Researcher: The target is the probable cyclase otaY from Aspergillus niger: MDLKSRAETFLTTIVNRRETASIEHYLHPDAQFKHNDLPSMSTAELLAFWPQVLDESPDFRVQILATIAEGLRVWVYSRVEGRLGKGVMDDVHMLEFDGNGLLIRSRGIQREVVEEMEK

The starting binder is a nanobody, numbered sequentially along its chain: QVQLQESGGGLVQPGGSLRLSCAASGFTISGYSISWVRQAPGEGREWVSSIYLKRDETYYADSVKGRFTIARDNVKNTLYLLMDSLKSDDTAVYYCARFSVRNPGLGYDYWGQGTQVTVSS

Co-folded model of the target and the binder:
Amino acid sequence: MDLKSRAETFLTTIVNRRETASIEHYLHPDAQFKHNDLPSMSTAELLAFWPQVLDESPDFRVQILATIAEGLRVWVYSRVEGRLGKGVMDDVHMLEFDGNGLLIRSRGIQREVVEEMEK
Amino acid sequence: QVQLQESGGGLVQPGGSLRLSCAASGFTISGYSISWVRQAPGEGREWVSSIYLKRDETYYADSVKGRFTIARDNVKNTLYLLMDSLKSDDTAVYYCARFSVRNPGLGYDYWGQGTQVTVSS
Repeated sequence: MDLKSRAETFLTTIVNRRETASIEHYLHPDAQFKHNDLPSMSTAELLAFWPQVLDESPDFRVQILATIAEGLRVWVYSRVEGRLGKGVMDDVHMLEFDGNGLLIRSRGIQREVVEEMEK
Repeated sequence: QVQLQESGGGLVQPGGSLRLSCAASGFTISGYSISWVRQAPGEGREWVSSIYLKRDETYYADSVKGRFTIARDNVKNTLYLLMDSLKSDDTAVYYCARFSVRNPGLGYDYWGQGTQVTVSS
């Protein structure tokens, strides 16, 4: 199974295509999702919140910049735009899949891009 | 100032019922997803139920489906958790928490102080 493509397709489907009905098919029911220092969210919490994320961020888009996979783990580096109240962000999702290709664990680290990084 | 205040907890026998309230101030609950989350002694926090009030969509953990109901009163700006058929495993501090899309990641930005529910004979 090509987990690089599966990870990239999951992210672009839920963000760029805004396909909320498809989210459940990628996720193990016992999955855990952690973002920055926030408490982990379950699959059920992600399903409950994703419609609000989309409704509040109509311009929310992700651009995949790099993807590295080894075994059942896939790390996706992306550029994120259009989150309400945020500038452009860099995002790394560290994904772990089970043997059936369902996402079982995700750790996301996001930070805003500071425009004046170099001169 | 955003605040959430839970109430309605107490001691109840197995099979009993309780209604928890979460009074919101400083924001309108119809614009947010709000969850009930519980924490039993010596355990991590466990998600119980959520509502996204703009779409009138409700969600429940498997452990409470069919027994608990999340409900709203937009006039009182208050969220409820109606708990029926309570079991000893439901003993916990119950919190309401507001989800915010403005966090750097996905998560809750405001929590109440919690209300204790104890199911014991």

Modeller: Every structure here is predicted, and every verdict on binding is computed from those structures rather than measured.

Researcher: For tighter binding, is a mutant with lysine in place of the binder's Ser33 and tyrosine in place of Leu106 worth synthesizing?

Modeller: No, it is predicted to bind worse than the starting design, which remains our baseline. Ser33, in CDR1, hydrogen-bonds to target Gln52 and touches Phe49, while Leu106, in CDR3, rests against target His35 and Trp50. Larger side chains may crowd these sites, but the mutant has no reliable pose to confirm that.

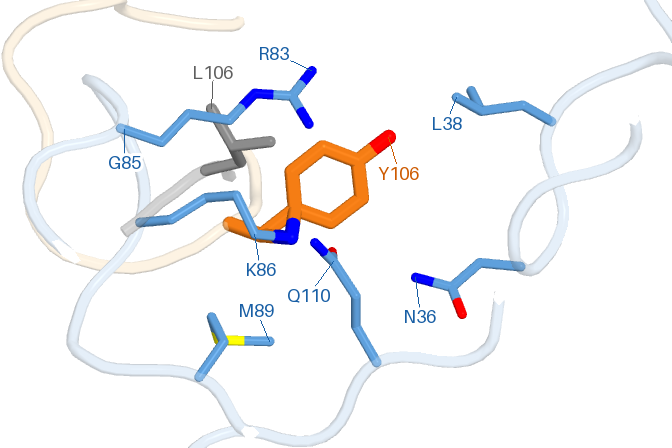
Tyrosine (orange) in place of Leu106 (gray), with the old binder overlaid on the new pose and target residues including Asn36, Leu38 and Lys86 in blue. Here and below, any dashes link polar atoms that lie close in one sampled model; the text goes by what most predictions agree on, which may be fewer bonds.

Researcher: Gain, loss or no change from tryptophan in place of Arg55 and methionine in place of Tyr59?

Modeller: A predicted loss. In the baseline's CDR2, Arg55 forms a salt bridge with target Asp55, and Tyr59 lies against target Ala48. Tryptophan cannot supply that positive charge, a plausible cost, though the new pose is uncertain and either mutation could be responsible.

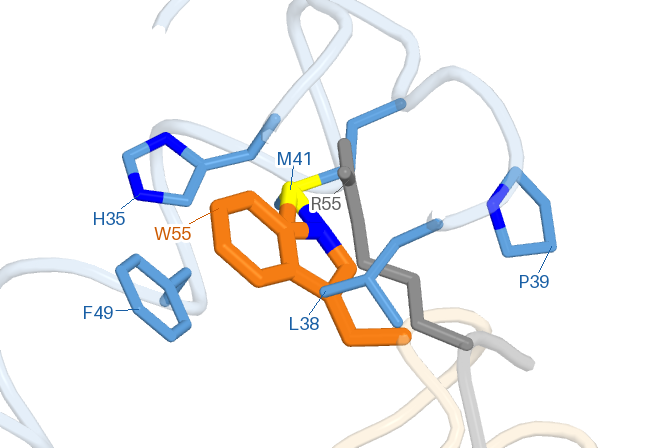
Tryptophan in place of Arg55, with the old binder overlaid on the new pose, showing target His35, Met41 and Phe49.

Researcher: Does leucine in place of Phe99, with aspartate in place of Pro104, outperform the baseline?

Modeller: No, predicted performance is on par, so neither is kept. In CDR3, Phe99 contacts target Phe49, Gln52 and Val53, whereas Pro104 only grazes the target around Asn36 and Lys86. Without a dependable pose, I cannot tell whether both mutations are neutral or their effects cancel.

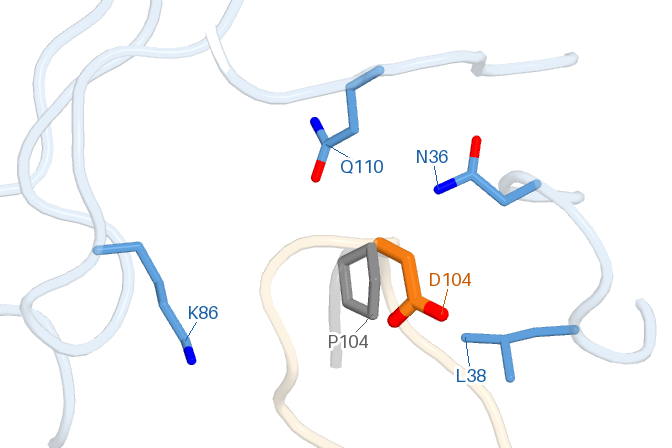
Aspartate in place of Pro104, with target Asn36, Leu38 and Lys86.

Researcher: Is a mutant with glycine in place of Arg102 and aspartate in place of Gly105 worth making?

Modeller: No, expect weaker binding. Arg102 has a backbone hydrogen bond with target Lys86, and Gly105 skims target His35 and Leu38. Removing one glycine and adding another could reshape CDR3, but the mutant's placement is unresolved.

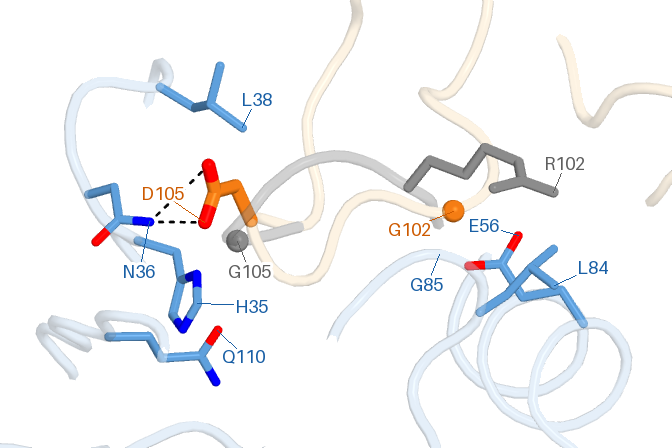
Glycine in place of Arg102 and aspartate in place of Gly105, with target His35, Leu38 and Leu84.

Researcher: Gain, loss or no change from isoleucine in place of Ser50?

Modeller: A computed loss. This CDR2 serine makes only light contact with target Ala48 and Phe49. There may be too little room for a branched side chain, although no trustworthy pose shows a clash.

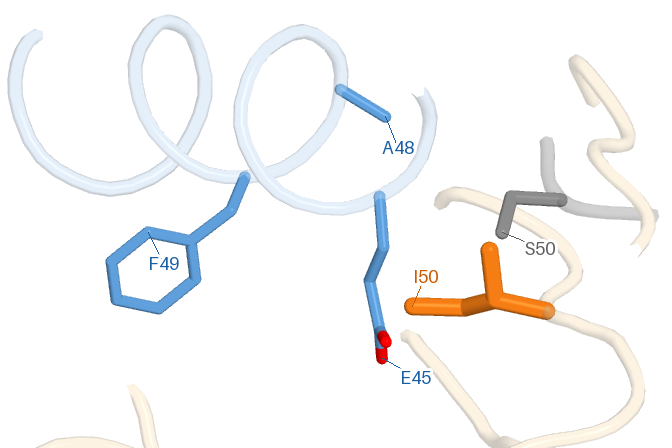
Isoleucine in place of Ser50, with target Glu45, Ala48 and Phe49.

Researcher: Is it correct that alanine in place of Val101 beats the baseline?

Modeller: No, it is predicted to underperform. Val101, in CDR3, sits among target Gln52, Val53, Glu56 and Leu84, with a backbone hydrogen bond to Arg83. The mutant's contacts are uncertain, but a lone methyl group presumably fills that space less well.

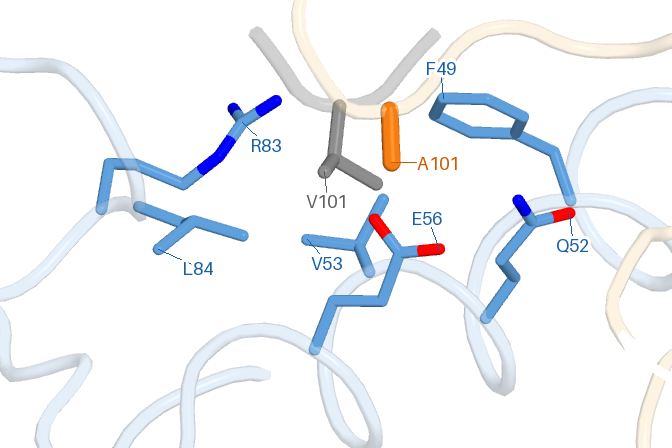
Alanine in place of Val101, with target Val53, Glu56 and Leu84.

Researcher: Would leucine in place of Asn103 be worth synthesizing?

Modeller: Yes, likely so: predicted binding is far better, and this becomes the baseline. Both residues touch target Leu38 from CDR3, and the asparagine's backbone hydrogen bond to target Arg83 disappears. The contacts alone don't explain so large a gain, but a nonpolar side chain probably suits Leu38 better than an amide that must shed water.

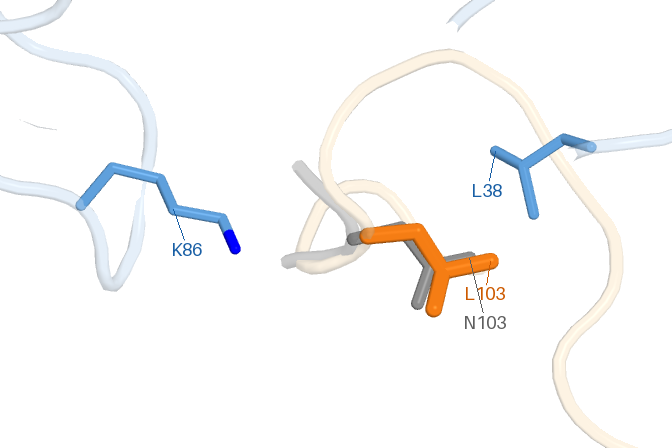
Leucine in place of Asn103, with target Leu38 and Lys86.

Researcher: Gain, loss or no change from isoleucine in place of Glu57 and aspartate in place of Pro104?

Modeller: A predicted gain, and both join the baseline. In CDR2, Ile57 settles against target Pro51, which the glutamate hardly reaches, while binder Arg55 loses its contact there. Asp104 turns the proline's faint contacts into hydrogen bonds with target Asn36 and a salt bridge with Lys86. The nonpolar packing, the polar pairing or both may account for it.

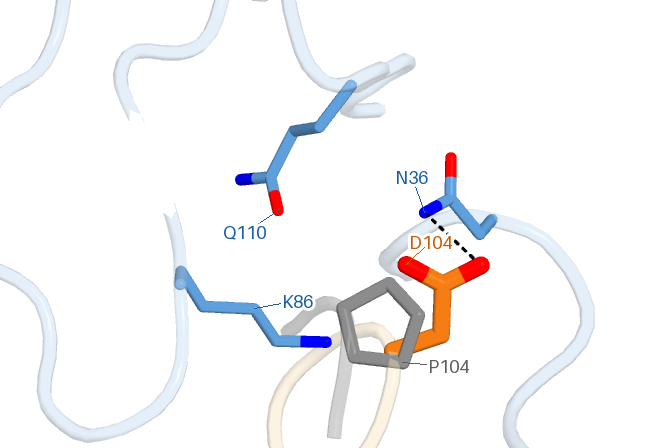
Aspartate in place of Pro104, with target Asn36, Lys86 and Gln110.

Researcher: Does isoleucine in place of Tyr59, with tryptophan in place of Asp104, outperform that baseline?

Modeller: No, they are modelled as on par, so the baseline stands. Ile59 keeps the tyrosine's contacts with target Leu47 and Ala48. Trp104 gives up the salt bridge but retains the backbone hydrogen bond to target Asn36 and spreads over Lys86, Met89 and Gln110 through Glu112. That broader packing may compensate for the missing charge.

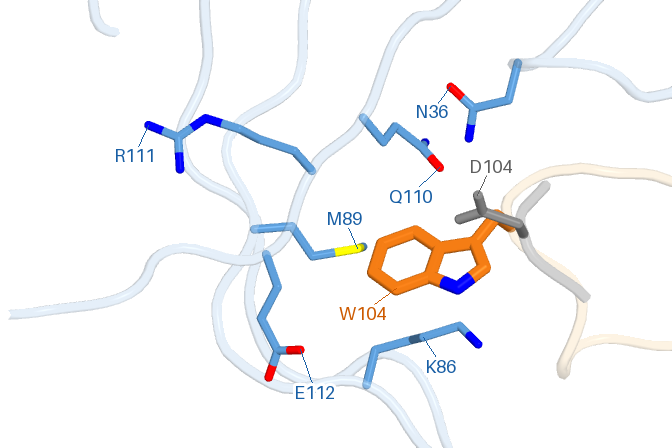
Tryptophan in place of Asp104, with target Asn36, Lys86, Met89 and Gln110.

Researcher: Is histidine in place of Tyr32, with threonine in place of Phe99, worth making?

Modeller: No, it is expected to bind worse. Either residue at binder position 32 merely brushes target Gln52. Thr99 still touches target Phe49 but loses Gln52 and Val53, and binder Val101 and Arg102 slip off target Leu84. Losing the phenyl ring at 99 therefore seems the likelier cause, though it isn't isolated.

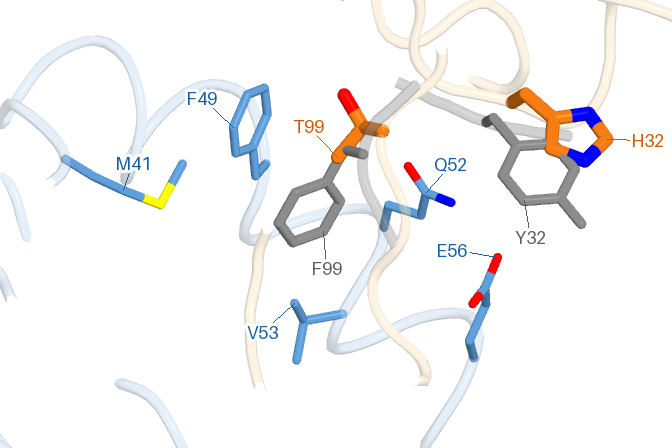
Histidine in place of Tyr32 and threonine in place of Phe99, with target Phe49, Gln52 and Val53.

Researcher: Gain, loss or no change from tryptophan in place of Gly105?

Modeller: Probably a loss, though the prediction leaves doubt. The tryptophan leans on target Leu38, which glycine scarcely meets, and new hydrogen bonds appear elsewhere. However, Val101 loses its hold on target Arg83 and Leu84, and Ser33 on target Phe49, suggesting that the bulk unsettles existing contacts.

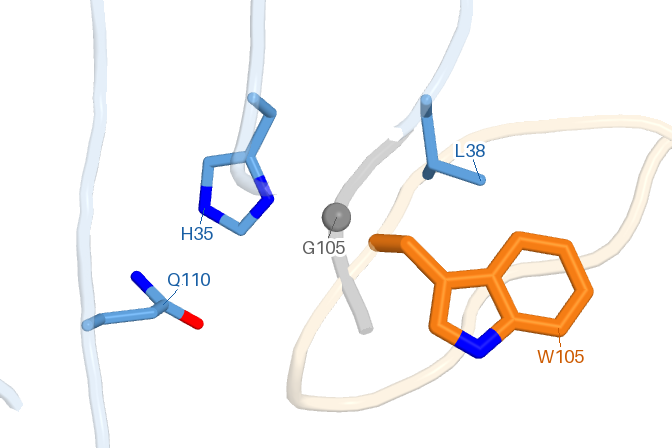
Tryptophan in place of Gly105, with target His35, Leu38 and Gln110.

Researcher: Is it fair to say that phenylalanine in place of Tyr59, with serine in place of Gly105, beats the baseline?

Modeller: No, computed binding is about equal, and neither is adopted. Phe59 covers target Leu47 and Ala48 as before, so the hydroxyl looks dispensable, and Ser105 stays peripheral. CDR3 gains backbone hydrogen bonds to target Arg83 but sheds packing against Leu84, perhaps an even trade.

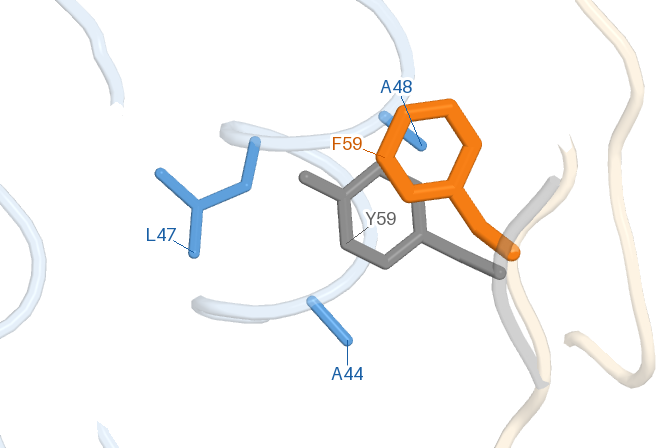
Phenylalanine in place of Tyr59, with target Ala44, Leu47 and Ala48.

Researcher: Is a mutant with glutamine in place of Tyr32 and tryptophan in place of Val101 worth synthesizing?

Modeller: Yes, it is predicted to bind better, and both mutations enter the baseline. Gln32 remains marginal at target Gln52. Trp101 keeps the valine's contacts with target Val53 and Leu84, exchanges Gln52 and Glu56 for packing against Phe60 and Arg83, and hydrogen-bonds to Ser57. An indole offers both a broad nonpolar face and a hydrogen-bond donor, so it plausibly drives the gain, although Gln32 may contribute.

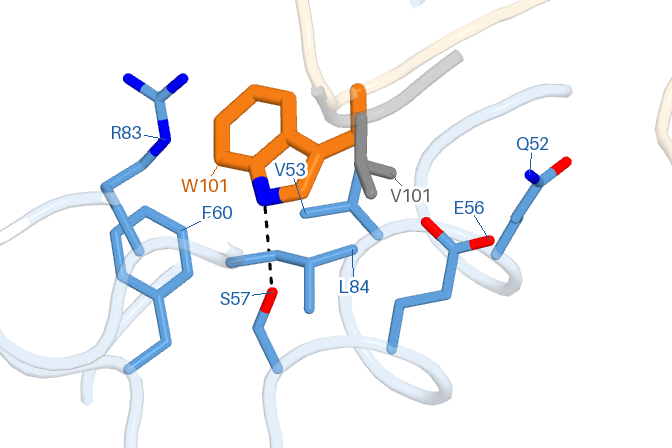
Tryptophan in place of Val101, with target Val53, Ser57, Phe60 and Leu84.

Researcher: Gain, loss or no change from methionine in place of Arg102 and valine in place of Asp104?

Modeller: A modelled loss. Arg102 lies against target Leu84, whereas Met102 meets target Leu38 and makes a backbone hydrogen bond to Arg83. Val104 holds on to target Asn36 but loses the salt bridge to Lys86, without the broad packing tryptophan offers there. Binder Phe99 also leaves target Gln52 and Val53, so the cost may be spread along the loop.

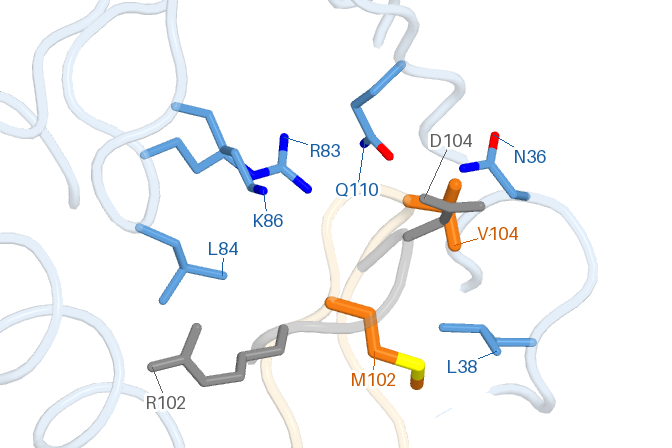
Methionine in place of Arg102 and valine in place of Asp104, with target Asn36, Leu84 and Lys86.

Researcher: Does threonine in place of Ser35, with lysine in place of Trp101, outperform the baseline?

Modeller: No, it is predicted to do far worse. Binder position 35 has little contact with target Phe49 either way. Lys101 forms a salt bridge with target Glu56 but forfeits all the tryptophan's contacts, and Leu103 comes off target Leu38. A charge pair seems a poor substitute for that packing.

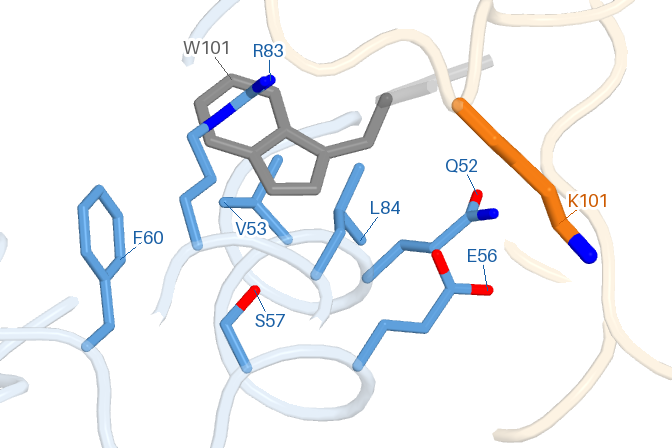
Lysine in place of Trp101, with target Glu56, Phe60 and Leu84.

Researcher: Would glutamate in place of Tyr52, with proline in place of Trp101, be worth making?

Modeller: No, expected binding is far weaker. Tyr52, in CDR2, rests on target Pro51 and Gln52 and hydrogen-bonds to Asp55; glutamate instead brings a like charge beside that aspartate. Pro101 touches target Glu56 and keeps the backbone hydrogen bond to Arg83, but the indole's contacts vanish, and Asp104 releases target Asn36. Repulsion and lost packing may both contribute.

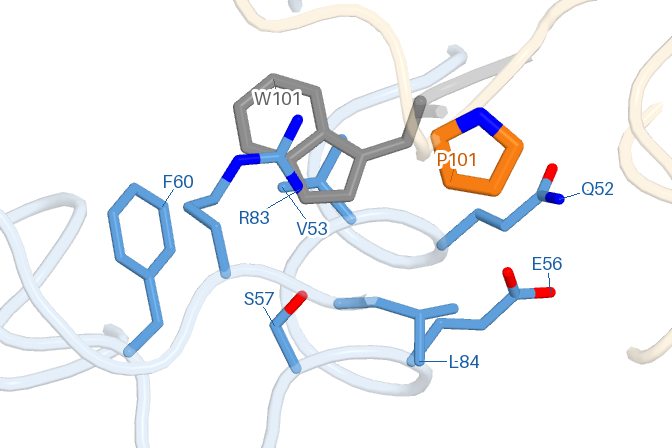
Proline in place of Trp101, with target Glu56, Phe60 and Arg83.

Researcher: Gain, loss or no change from valine in place of Trp101 and asparagine in place of Leu103?

Modeller: A predicted loss. Val101 regains target Gln52 and Glu56 but misses Ser57 and Phe60. Asn103 contacts target Lys86 instead of Leu38, and Asp104 loses its salt bridge. Both mutations restore starting residues, which supports the value of the tryptophan and leucine without separating their shares.

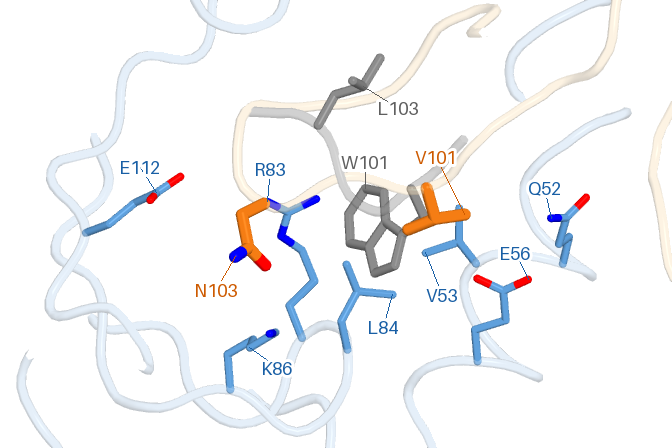
Valine in place of Trp101 and asparagine in place of Leu103, with target Val53, Leu84 and Lys86.

Researcher: Does valine in place of Trp101, with lysine in place of Leu106, beat the baseline?

Modeller: No, it is computed to underperform. Val101 again falls short of target Ser57 and Phe60. Lys106 abandons the leucine's site at target His35 and Trp50 for Ser40, Met41 and a salt bridge with Glu45, while Leu103 loses target Leu38. The new contacts apparently do not repay the lost packing, though the lysine's own effect is unknown.

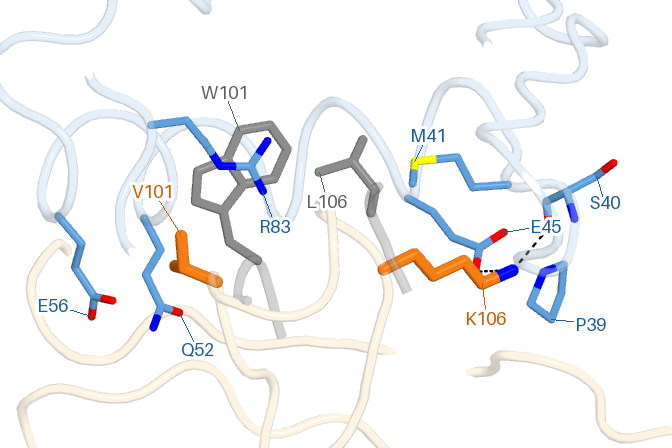
Valine in place of Trp101 and lysine in place of Leu106, with target Ser40, Glu45 and Glu56.

Researcher: Which design is best overall?

Modeller: The baseline carrying Gln32, Ile57, Trp101, Leu103 and Asp104. Its interface is confidently modelled, and it is predicted to bind far better than the starting design: QVQLQESGGGLVQPGGSLRLSCAASGFTISGQSISWVRQAPGEGREWVSSIYLKRDITYYADSVKGRFTIARDNVKNTLYLLMDSLKSDDTAVYYCARFSWRLDGLGYDYWGQGTQVTVSS

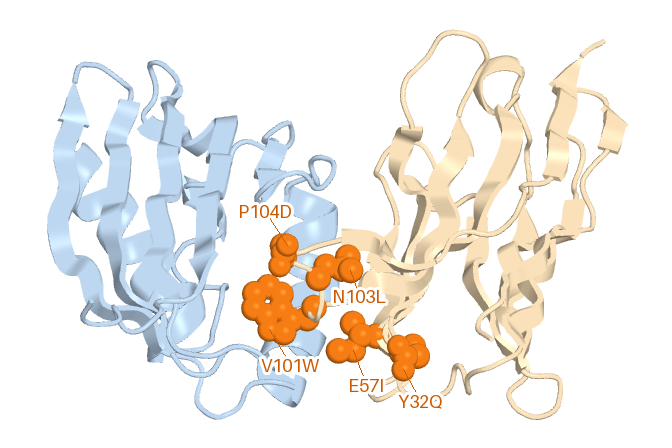
The whole final complex, with the target pale blue, the binder pale orange and side chains that differ from the start as orange spheres.

Researcher: What does this target want from a binder?

Modeller: The predictions favor nonpolar packing from CDR3. The clearest case is leucine at 103 against target Leu38. They also favor tryptophan at 101 among target Val53, Phe60 and Leu84, a sizeable hydrophobic residue at 99 against target Phe49, and keeping leucine at 106 beside target His35 and Trp50. At 104, aspartate suits target Asn36 and Lys86, though tryptophan may serve comparably.

In CDR2, they favor keeping Tyr52 and Arg55 opposite target Asp55, with isoleucine at 57 on target Pro51. Position 59 appears to accept tyrosine, phenylalanine or isoleucine. Binder Ser33, Trp47 and Tyr108 complete the interface, the latter two untested.

The predictions discourage small residues or lysine at 101, negative charge at 52, and added bulk at 50, probably at 105 and possibly at 33. Many of these preferences come from paired mutations and remain inferences, but the mutants that trade established nonpolar packing for a new salt bridge are all predicted to bind worse.